Antibody mutations at a loop and helix site on a DUF3168 protein

This site on a DUF3168 domain-containing protein from Mycolicibacterium asks a binder to satisfy mixed chemistry: a loop offering backbone polar groups and small nonpolar patches, beside helices bearing acidic side chains and a tryptophan. The binder is an antibody Fv. All structures and effects on binding described here come from computation, and none is measured.

Target sequence: MTVVAPDVEELAKGCTADALAGQGLSWPVKDRTPDPRPARFVKLIVTGGRKGNLRIAQYLVTARVHTPLGEAAECGRVAREIAGALEWASETDSPVARTNVESCARLDDPDLKETAVYQVVVSWLIAIPV

Starting Fv: VH: QVQLVQSGAEVKKPGSSVKVSCKASGYTFTGYNLHWVRQAPGQGLEWMGWINTEEGETQYNEKFKGRVTITADKSTSTAYMELSSLRSEDTAVYYCARADGGLKYWGQGTTVTVSS VL: DIQMTQSPSSLSASVGDRVTITCKASQNINKKLAWYQQKPGKAPKSLISSANTLQSGVPSRFSGSGSGTDFTLTISSLQPEDFATYFCQQYGNRRWTFGQGTKVEIK

Co-folded model of the target and the binder:
């Protein structure tokens, strides 16, 4: 039987978008910086996919939350909401079996001088049906 | 200072449609989703849907899917809710609302009466 | 869709009473629950978000608790301005749902 892994990027984008919607926010969640660049958005990248065995794969979900520099406190607050939502994914009816918040910290981009950035990193252990 | 101002009351016949507007001020319109909630006389609150004002994505209550359309005009900071194929049970007060720790900012409501 | 069931549907109480309203979700919503107060002819007012976070300007006699599927709104000492209808509302997914409401009436 051929096993097709879930679309982990789509799952992580949905989870992040749901967290933002729960806060009432319309901030885009994208895998690259939108053009034109919005003042407030989340860049979300999923890496990994290393299998521990045929039924389990490990991913890193990285969310970079961007706001104007003067809104750094809000940026941090939203980053913590996203971290919590990504961590909660293992408690939902989803293929996410385990989660661990690896970091949630300020990470300014030297190329974005007027922007506050917080980076969230959450590891996801994904159950692959066999 | 956040204000949501809705269009005026409407009287409609069954089978027609209604479009209610919600003009936002006092905040960045495209930073926040806008919700529509209705309340029939003597009844509870019923969530109709929301629009992502930045990207235009919508989510609807399945009860209204196919009859409700929520739109937004960024240039005027105005959201719209259109309900088609009206029935007498669609008689209600229709609210727009924006979240901030719950649906904190509410429009004044628009009464829509559907009668033959 | 996630169903929200409030209990009781109505109650009668006196000023000074402790009032407890419960809300049950048909599936686990974590702490993604809000409480609202509505008086006749008025838009609802947000009281509590995230199950237990009191909104700005809301008196401390209001409190919320719960997680998962079972949630409680408590008014520790009912005041005359608290006679109203109360709604819970879940935002645990993209399709939001209200409970049917609880009317708190003067005895």
């Amino acid at each position: 039987m051929t096993v097709v892994a879930p679309d982990v990027e789509e799952l992580a984008k949905g989870c992040t978008a749901d967290a933002l919607a729960g806060q009432g926010l319309s901030w885009p969640v994208k895998d690259r910086t939108p053009d034109p660049r919005p003042a407030r958005f989340v860049k979300l990248i999923v890496t990994g996919g290393r299998k521990g065995n045929l039924r389990i794969a490990q991913y890193l979900v990285t969310a970079r939350v961007h706001t104007p520099l003067g809104e750094a406190a809000e940026c941090g607050r939203v980053a913590r909401e996203i971290a919590g939502a990504l961590e909660w994914a293992s408690e939902t009816d989803s293929p996410v079996a385990r989660t661990n918040v690896e970091s949630c910290a300020r990470l300014d981009d030297p190329d974005l001088k007027e922007t506050a950035v917080y980076q969230v990193v959450v590891s996801w252990l994904i159950a692959i049906p066999v | 200072q956040v204000q949501l101002v809705q269009s005026g009351a409407e009287v409609k016949k069954p089978g027609s449609s209604v479009k209610v507007s919600c003009k936002a001020s006092g905040y960045t319109f495209t930073g926040y989703n806008l919700h529509w909630v209705r309340q029939a006389p003597g009844q509870g609150l019923e969530w109709m849907g929301w629009i992502n004002t930045e990207e235009g994505e919508t989510q609807y209550n399945e009860k209204f899917k196919g009859r409700v359309t929520i739109t937004a005009d960024k240039s005027t900071s105005t959201a719209y809710m259109e309900l088609s194929s009206l029935r007498s049970e669609d008689t209600a007060v229709y609210y727009c609302a924006r979240a901030d720790g719950g649906l904190k900012y509410w429009g004044q409501g628009t009464t829509v009466t559907v009668s033959s | 869709d996630i169903q929200m069931t409030q209990s009781p549907s109505s109650l009668s109480a006196s000023v000074g009473d402790r009032v407890t309203i419960t809300c049950k979700a048909s599936q686990n919503i974590n702490k993604k629950l809000a409480w609202y107060q509505q008086k006749p002819g008025k838009a609802p007012k947000s009281l509590i978000s995230s199950a237990n976070t009191l909104q700005s300007g809301v008196p401390s006699r209001f409190s919320g608790s719960g997680s998962g599927t079972d949630f409680t709104l408590t008014i520790s000492s009912l005041q005359p301005e608290d006679f109203a209808t109360y709604f819970c509302q879940q935002y645990g997914n993209r399709r939001w749902t209200f409970g049917q409401g609880t009317k708190v009436e003067i005895k």

Numbering runs sequentially along each chain. Binder residues are labelled heavy-chain or light-chain; unlabelled residues belong to the target. At the start, heavy-chain CDR1 and CDR2 meet the loop from G24 to K30, while the light chain meets D18, G22, E81 and W88 in the helices. Each round mutates the parent sequence, meaning the best design so far.

1. The heavy-chain mutations are Y to T at position 32 and E to Y at position 55. The tyrosine lies against L25, and the glutamate contacts P28 and forms a salt bridge with K30. The variant scores level with the parent sequence, which stays. Both new residues only graze the target, but the pose shifts and heavy-chain N33 gains contacts with G24 and L25, possibly offsetting the losses.

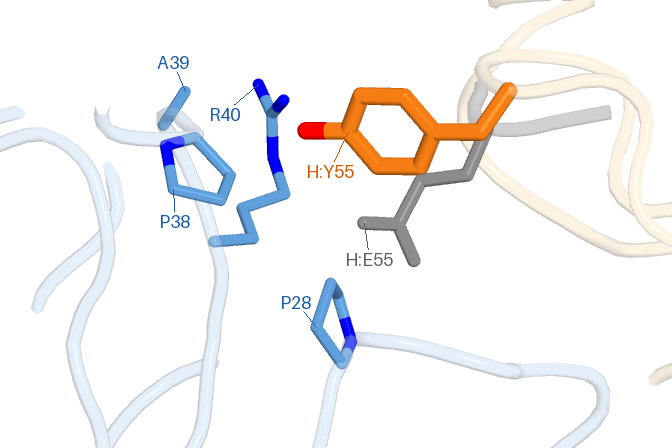
Heavy-chain E to Y at position 55 near P28, P38, A39 and R40, with the old binder overlaid on the new pose (old side chain gray, new orange, target residues blue). These views use one predicted model apiece and draw its polar contacts as dashes; the discussion ignores those that don't recur across predictions.

2. Heavy-chain T to F at position 30 accompanies light-chain N to Y at position 28. The threonine skims S26; the asparagine rests against W88. Predicted binding is far worse. The phenylalanine finds no lasting partner, and although the tyrosine meets W88, light-chain N30 loses that contact. The added bulk may fit poorly.

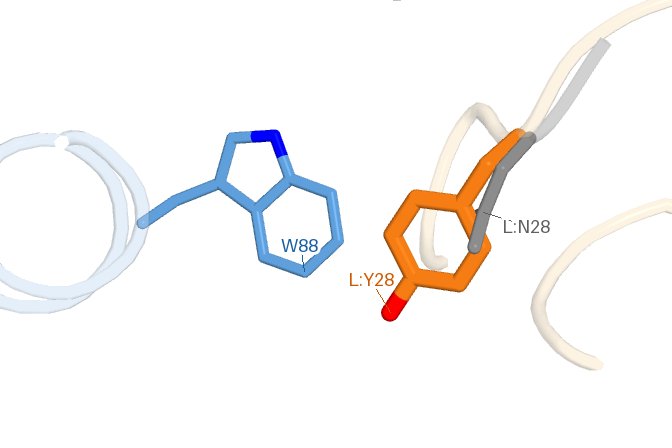
Light-chain N to Y at position 28 beside W88, with the old binder overlaid on the new pose.

3. Heavy-chain Y to D at position 32 is paired with light-chain R to K at position 94, replacing the ring against L25 and the arginine that forms a salt bridge with D18. By the model, this variant is much less likely to bind. Its placement is too uncertain to read contacts from. A charge beside nonpolar L25 could be costly, as could losing arginine's broad hydrogen-bonding group.

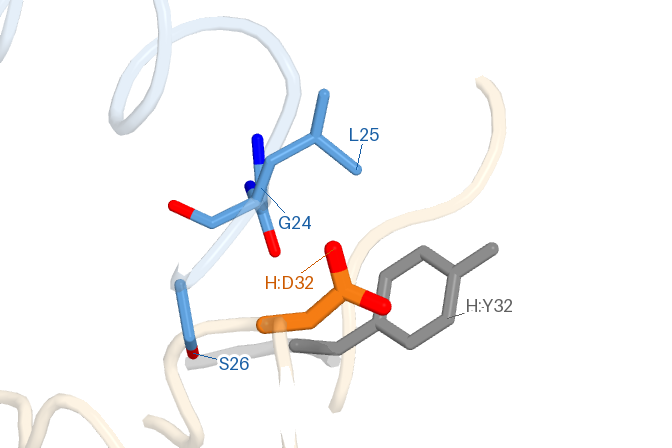
Heavy-chain Y to D at position 32 near G24, L25 and S26, with the variant overlaid on the earlier pose.

4. The heavy chain takes Y to N at position 32 and E to D at position 55, where the old side chains meet L25, P28 and K30. The pair is predicted to destabilize the complex greatly. Asparagine hydrogen-bonds to the G24 backbone but leaves L25, and aspartate seems too short to reach K30. Round 1 tolerates similar losses, perhaps because its pose shifts.

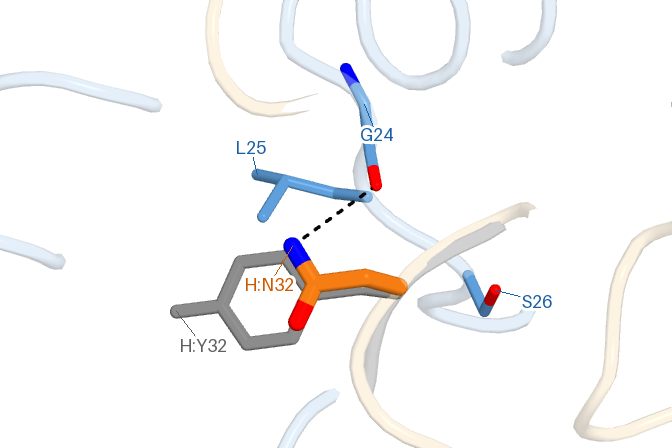
Heavy-chain Y to N at position 32, with G24, L25 and S26.

5. Heavy-chain N to L at position 33 comes with light-chain G to F at position 92. The asparagine touches S26 and shares a backbone hydrogen bond with G24; the glycine has no regular partner. The variant is predicted to bind better and becomes the parent sequence. Leucine keeps the backbone bond and nestles against A21, G24, L25 and S26, while phenylalanine reaches W88. Both plausibly help by burying nonpolar surface, though their shares cannot be separated.

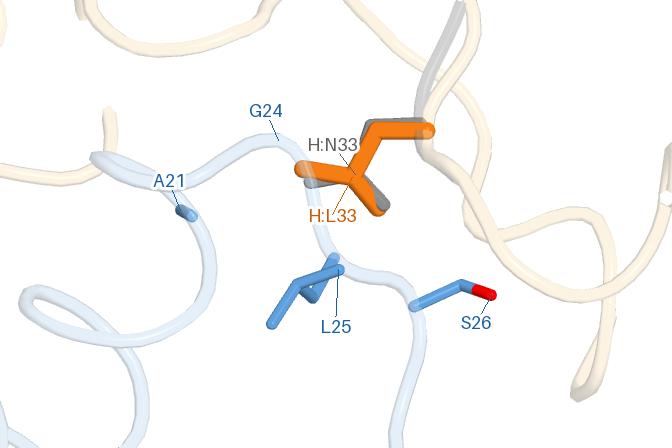
Heavy-chain N to L at position 33, with A21, G24, L25 and S26.

6. This round combines heavy-chain G to S at position 31 with light-chain F to I at position 92. The glycine bonds to S26 through its backbone, and the phenylalanine lies against W88. Predicted binding is essentially unchanged, so the parent sequence stands. The new residues preserve these contacts, suggesting that W88 accepts an aliphatic partner as well as a ring.

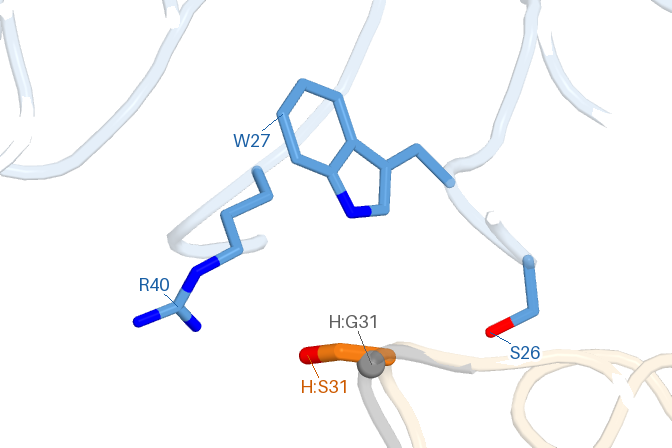
Heavy-chain G to S at position 31, with S26, W27 and R40.

7. The mutations are heavy-chain A to S at position 99, in CDR3, and light-chain N to V at position 28. The alanine brushes Q23 and G24, and the asparagine contacts W88. The result scores below the parent sequence. Serine remains marginal and valine still meets W88, so the contacts leave the drop unexplained.

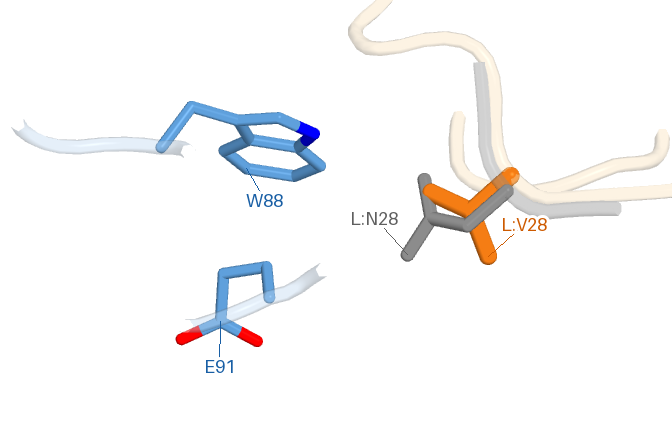
Light-chain N to V at position 28, with W88 and E91.

8. Heavy-chain T to I at position 53 joins light-chain F to Y at position 92. The threonine lightly touches S26, and the phenylalanine sits against W88. The model rates binding as less likely. Tyrosine adds a hydrogen bond to W88, but isoleucine makes no sustained contact, and heavy-chain L33 loses side-chain contact with G24 and L25. A looser hold on the loop may outweigh the new bond.

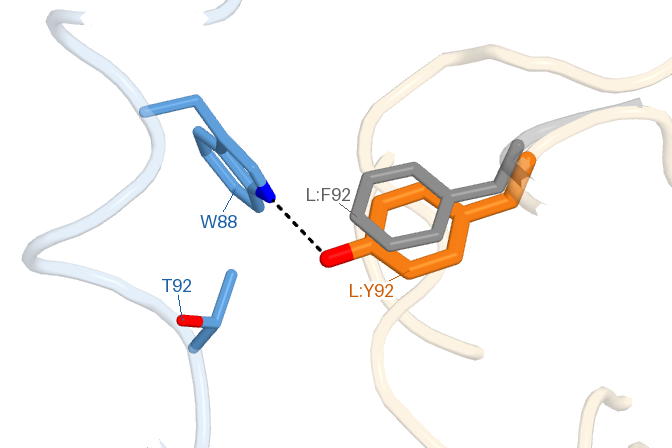
Light-chain F to Y at position 92, with W88 and T92.

9. The light chain receives N to Y at both positions 30 and 93, where the asparagines respectively contact W88 and graze D18. The variant scores far below the parent sequence. The rings find no new partners, and contacts with A17, G22 and P28 disappear elsewhere, hinting that their bulk disturbs the fit.

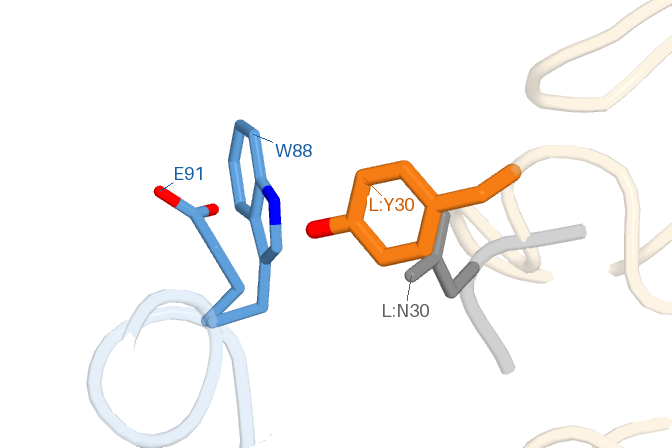
Light-chain N to Y at position 30, with W88 and E91.

10. In light-chain CDR3, the mutations are Y to L at position 91 and R to A at position 94. The tyrosine covers G22; the arginine lies along A17 and pairs with D18. A large destabilization of the complex is predicted. Both replacements make only glancing contact. The lost salt bridge is a likely cause, though it is not tested alone.

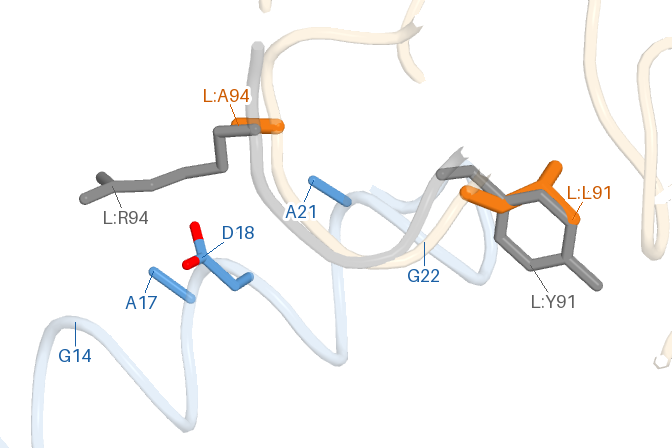
Light-chain Y to L at position 91 and R to A at position 94, with A17, D18, A21 and G22.

11. Heavy-chain L to I at position 33 and E to N at position 54 replace the leucine spanning A21 and G24 to S26, and the glutamate against S26 and P28. The variant is predicted to bind much worse. Isoleucine retains A21, L25 and the G24 backbone bond but loses S26, and asparagine scarcely reaches the loop. Branching nearer the backbone and a shorter reach may both reduce the fit.

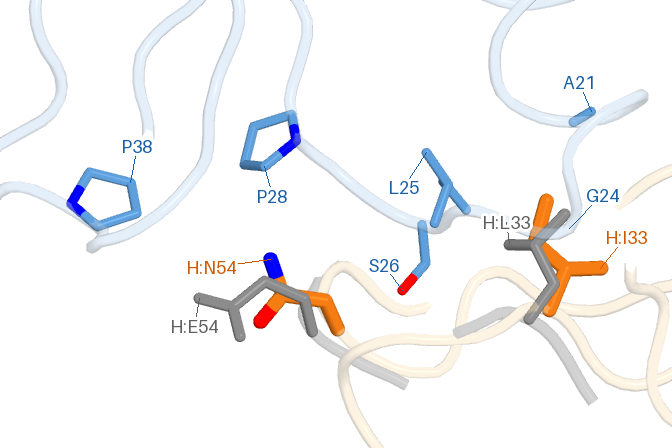
Heavy-chain L to I at position 33 and E to N at position 54, with A21, G24, L25, S26 and P28.

12. The heavy chain carries Y to S at position 32 and E to I at position 54, whose original side chains contact L25, S26 and P28. Binding becomes far less likely, by the model. Serine keeps the backbone bond to S26, but neither it nor heavy-chain L33 contacts L25, and isoleucine misses P28. Uncovering these nonpolar patches is probably costly.

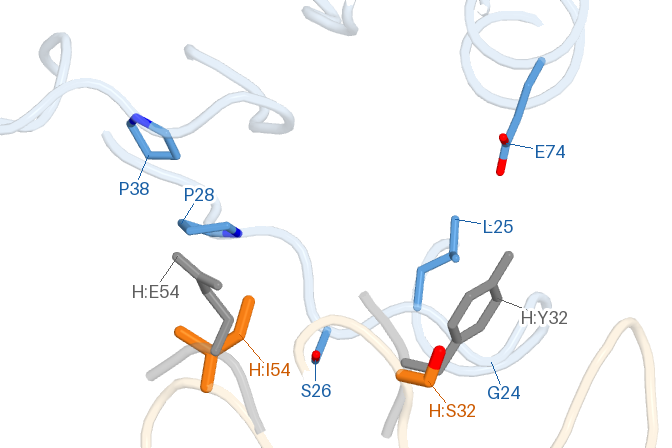
Heavy-chain Y to S at position 32 and E to I at position 54, with G24, L25, S26 and P28.

13. Light-chain Y to N at position 91 is combined with light-chain N to G at position 93. The tyrosine rests on G22, and the asparagine skims D18. These mutations are predicted to stabilize the complex and enter the parent sequence. The new asparagine hydrogen-bonds to the G22 backbone, which leucine's side chain in round 10 cannot do, and light-chain W96 settles against G22. Glycine has no persistent contact but may ease the CDR's turn.

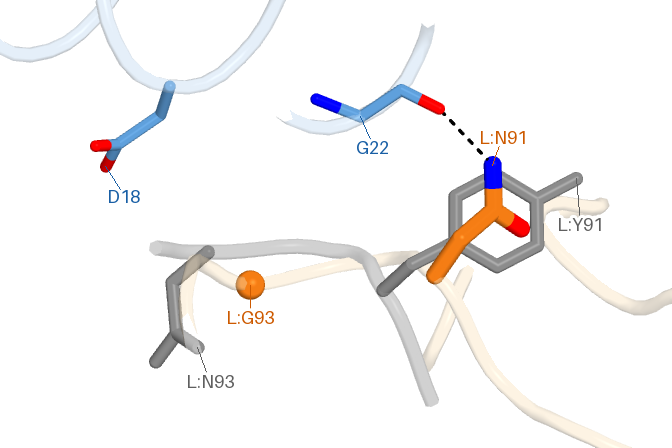
Light-chain Y to N at position 91 and N to G at position 93, with D18 and G22.

14. Heavy-chain E to D at position 55 is paired with light-chain N to E at position 30. The old glutamate meets P28 and K30, and the asparagine meets W88. Predicted binding is worse. The new glutamate still contacts W88, but aspartate loses both partners, as in round 4, again suggesting insufficient reach.

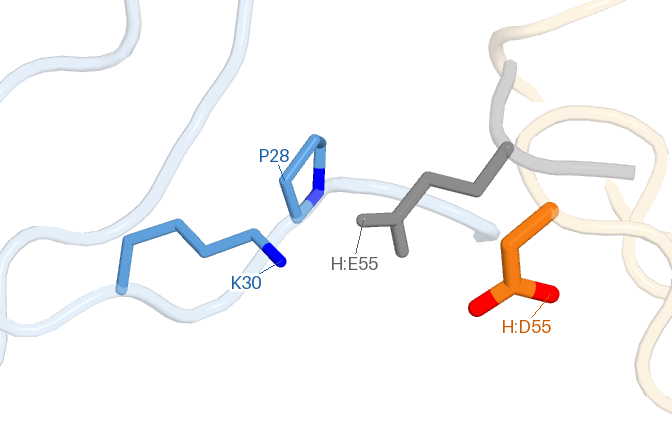
Heavy-chain E to D at position 55, with P28 and K30.

15. The heavy-chain mutations are G to A at position 31 and E to Y at position 54. The glycine backbone bonds to S26 and W27, and the glutamate contacts S26 and P28. The variant scores above the parent sequence and replaces it. Both new residues keep those partners, while heavy-chain T53 gains a hydrogen bond to S26 and heavy-chain E55 leaves P28. Tyrosine may offer proline a broader face, and alanine may steady the backbone.

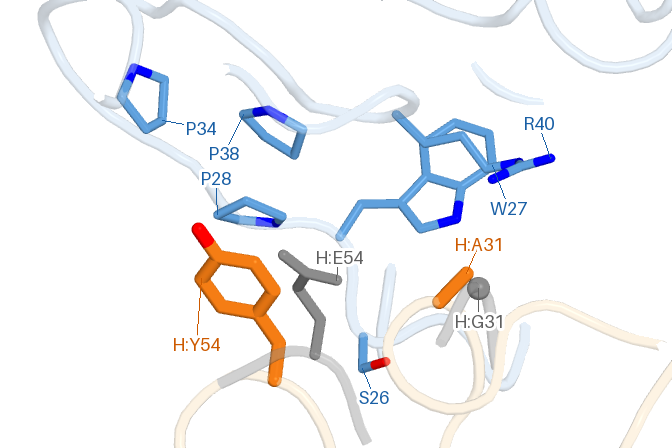
Heavy-chain G to A at position 31 and E to Y at position 54, with S26, W27, P28 and P38.

The best design combines rounds 5, 13 and 15. It is predicted to bind far better than the start, and its interface is modelled with confidence.

Final Fv: VH: QVQLVQSGAEVKKPGSSVKVSCKASGYTFTAYLLHWVRQAPGQGLEWMGWINTYEGETQYNEKFKGRVTITADKSTSTAYMELSSLRSEDTAVYYCARADGGLKYWGQGTTVTVSS VL: DIQMTQSPSSLSASVGDRVTITCKASQNINKKLAWYQQKPGKAPKSLISSANTLQSGVPSRFSGSGSGTDFTLTISSLQPEDFATYFCQQNFGRRWTFGQGTKVEIK

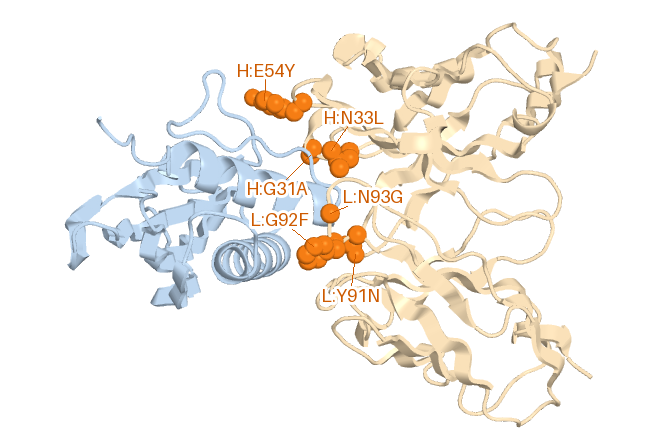
The final complex, with the target pale blue, the binder pale orange and side chains that differ from the start as orange spheres.

Because mutations come in pairs, individual preferences remain inferences. Along the target loop, the predictions favor backbone hydrogen bonds from heavy-chain positions 30 to 33, with a small residue at 31, tyrosine at 32 and leucine at 33 covering L25. In heavy-chain CDR2, they favor threonine at 53 beside S26, tyrosine at 54 against P28 and a glutamate at 55 long enough to reach K30.

On the light chain, they favor asparagine at 91 for the G22 backbone, phenylalanine or isoleucine at 92 for W88, and glycine at 93. Light-chain R94 and K32 supply salt bridges to D18 and E81, although K32 is never varied. The predictions argue against replacing light-chain R94, N28 or N30, shortening heavy-chain E55 to aspartate, or placing D, N or S at heavy-chain position 32.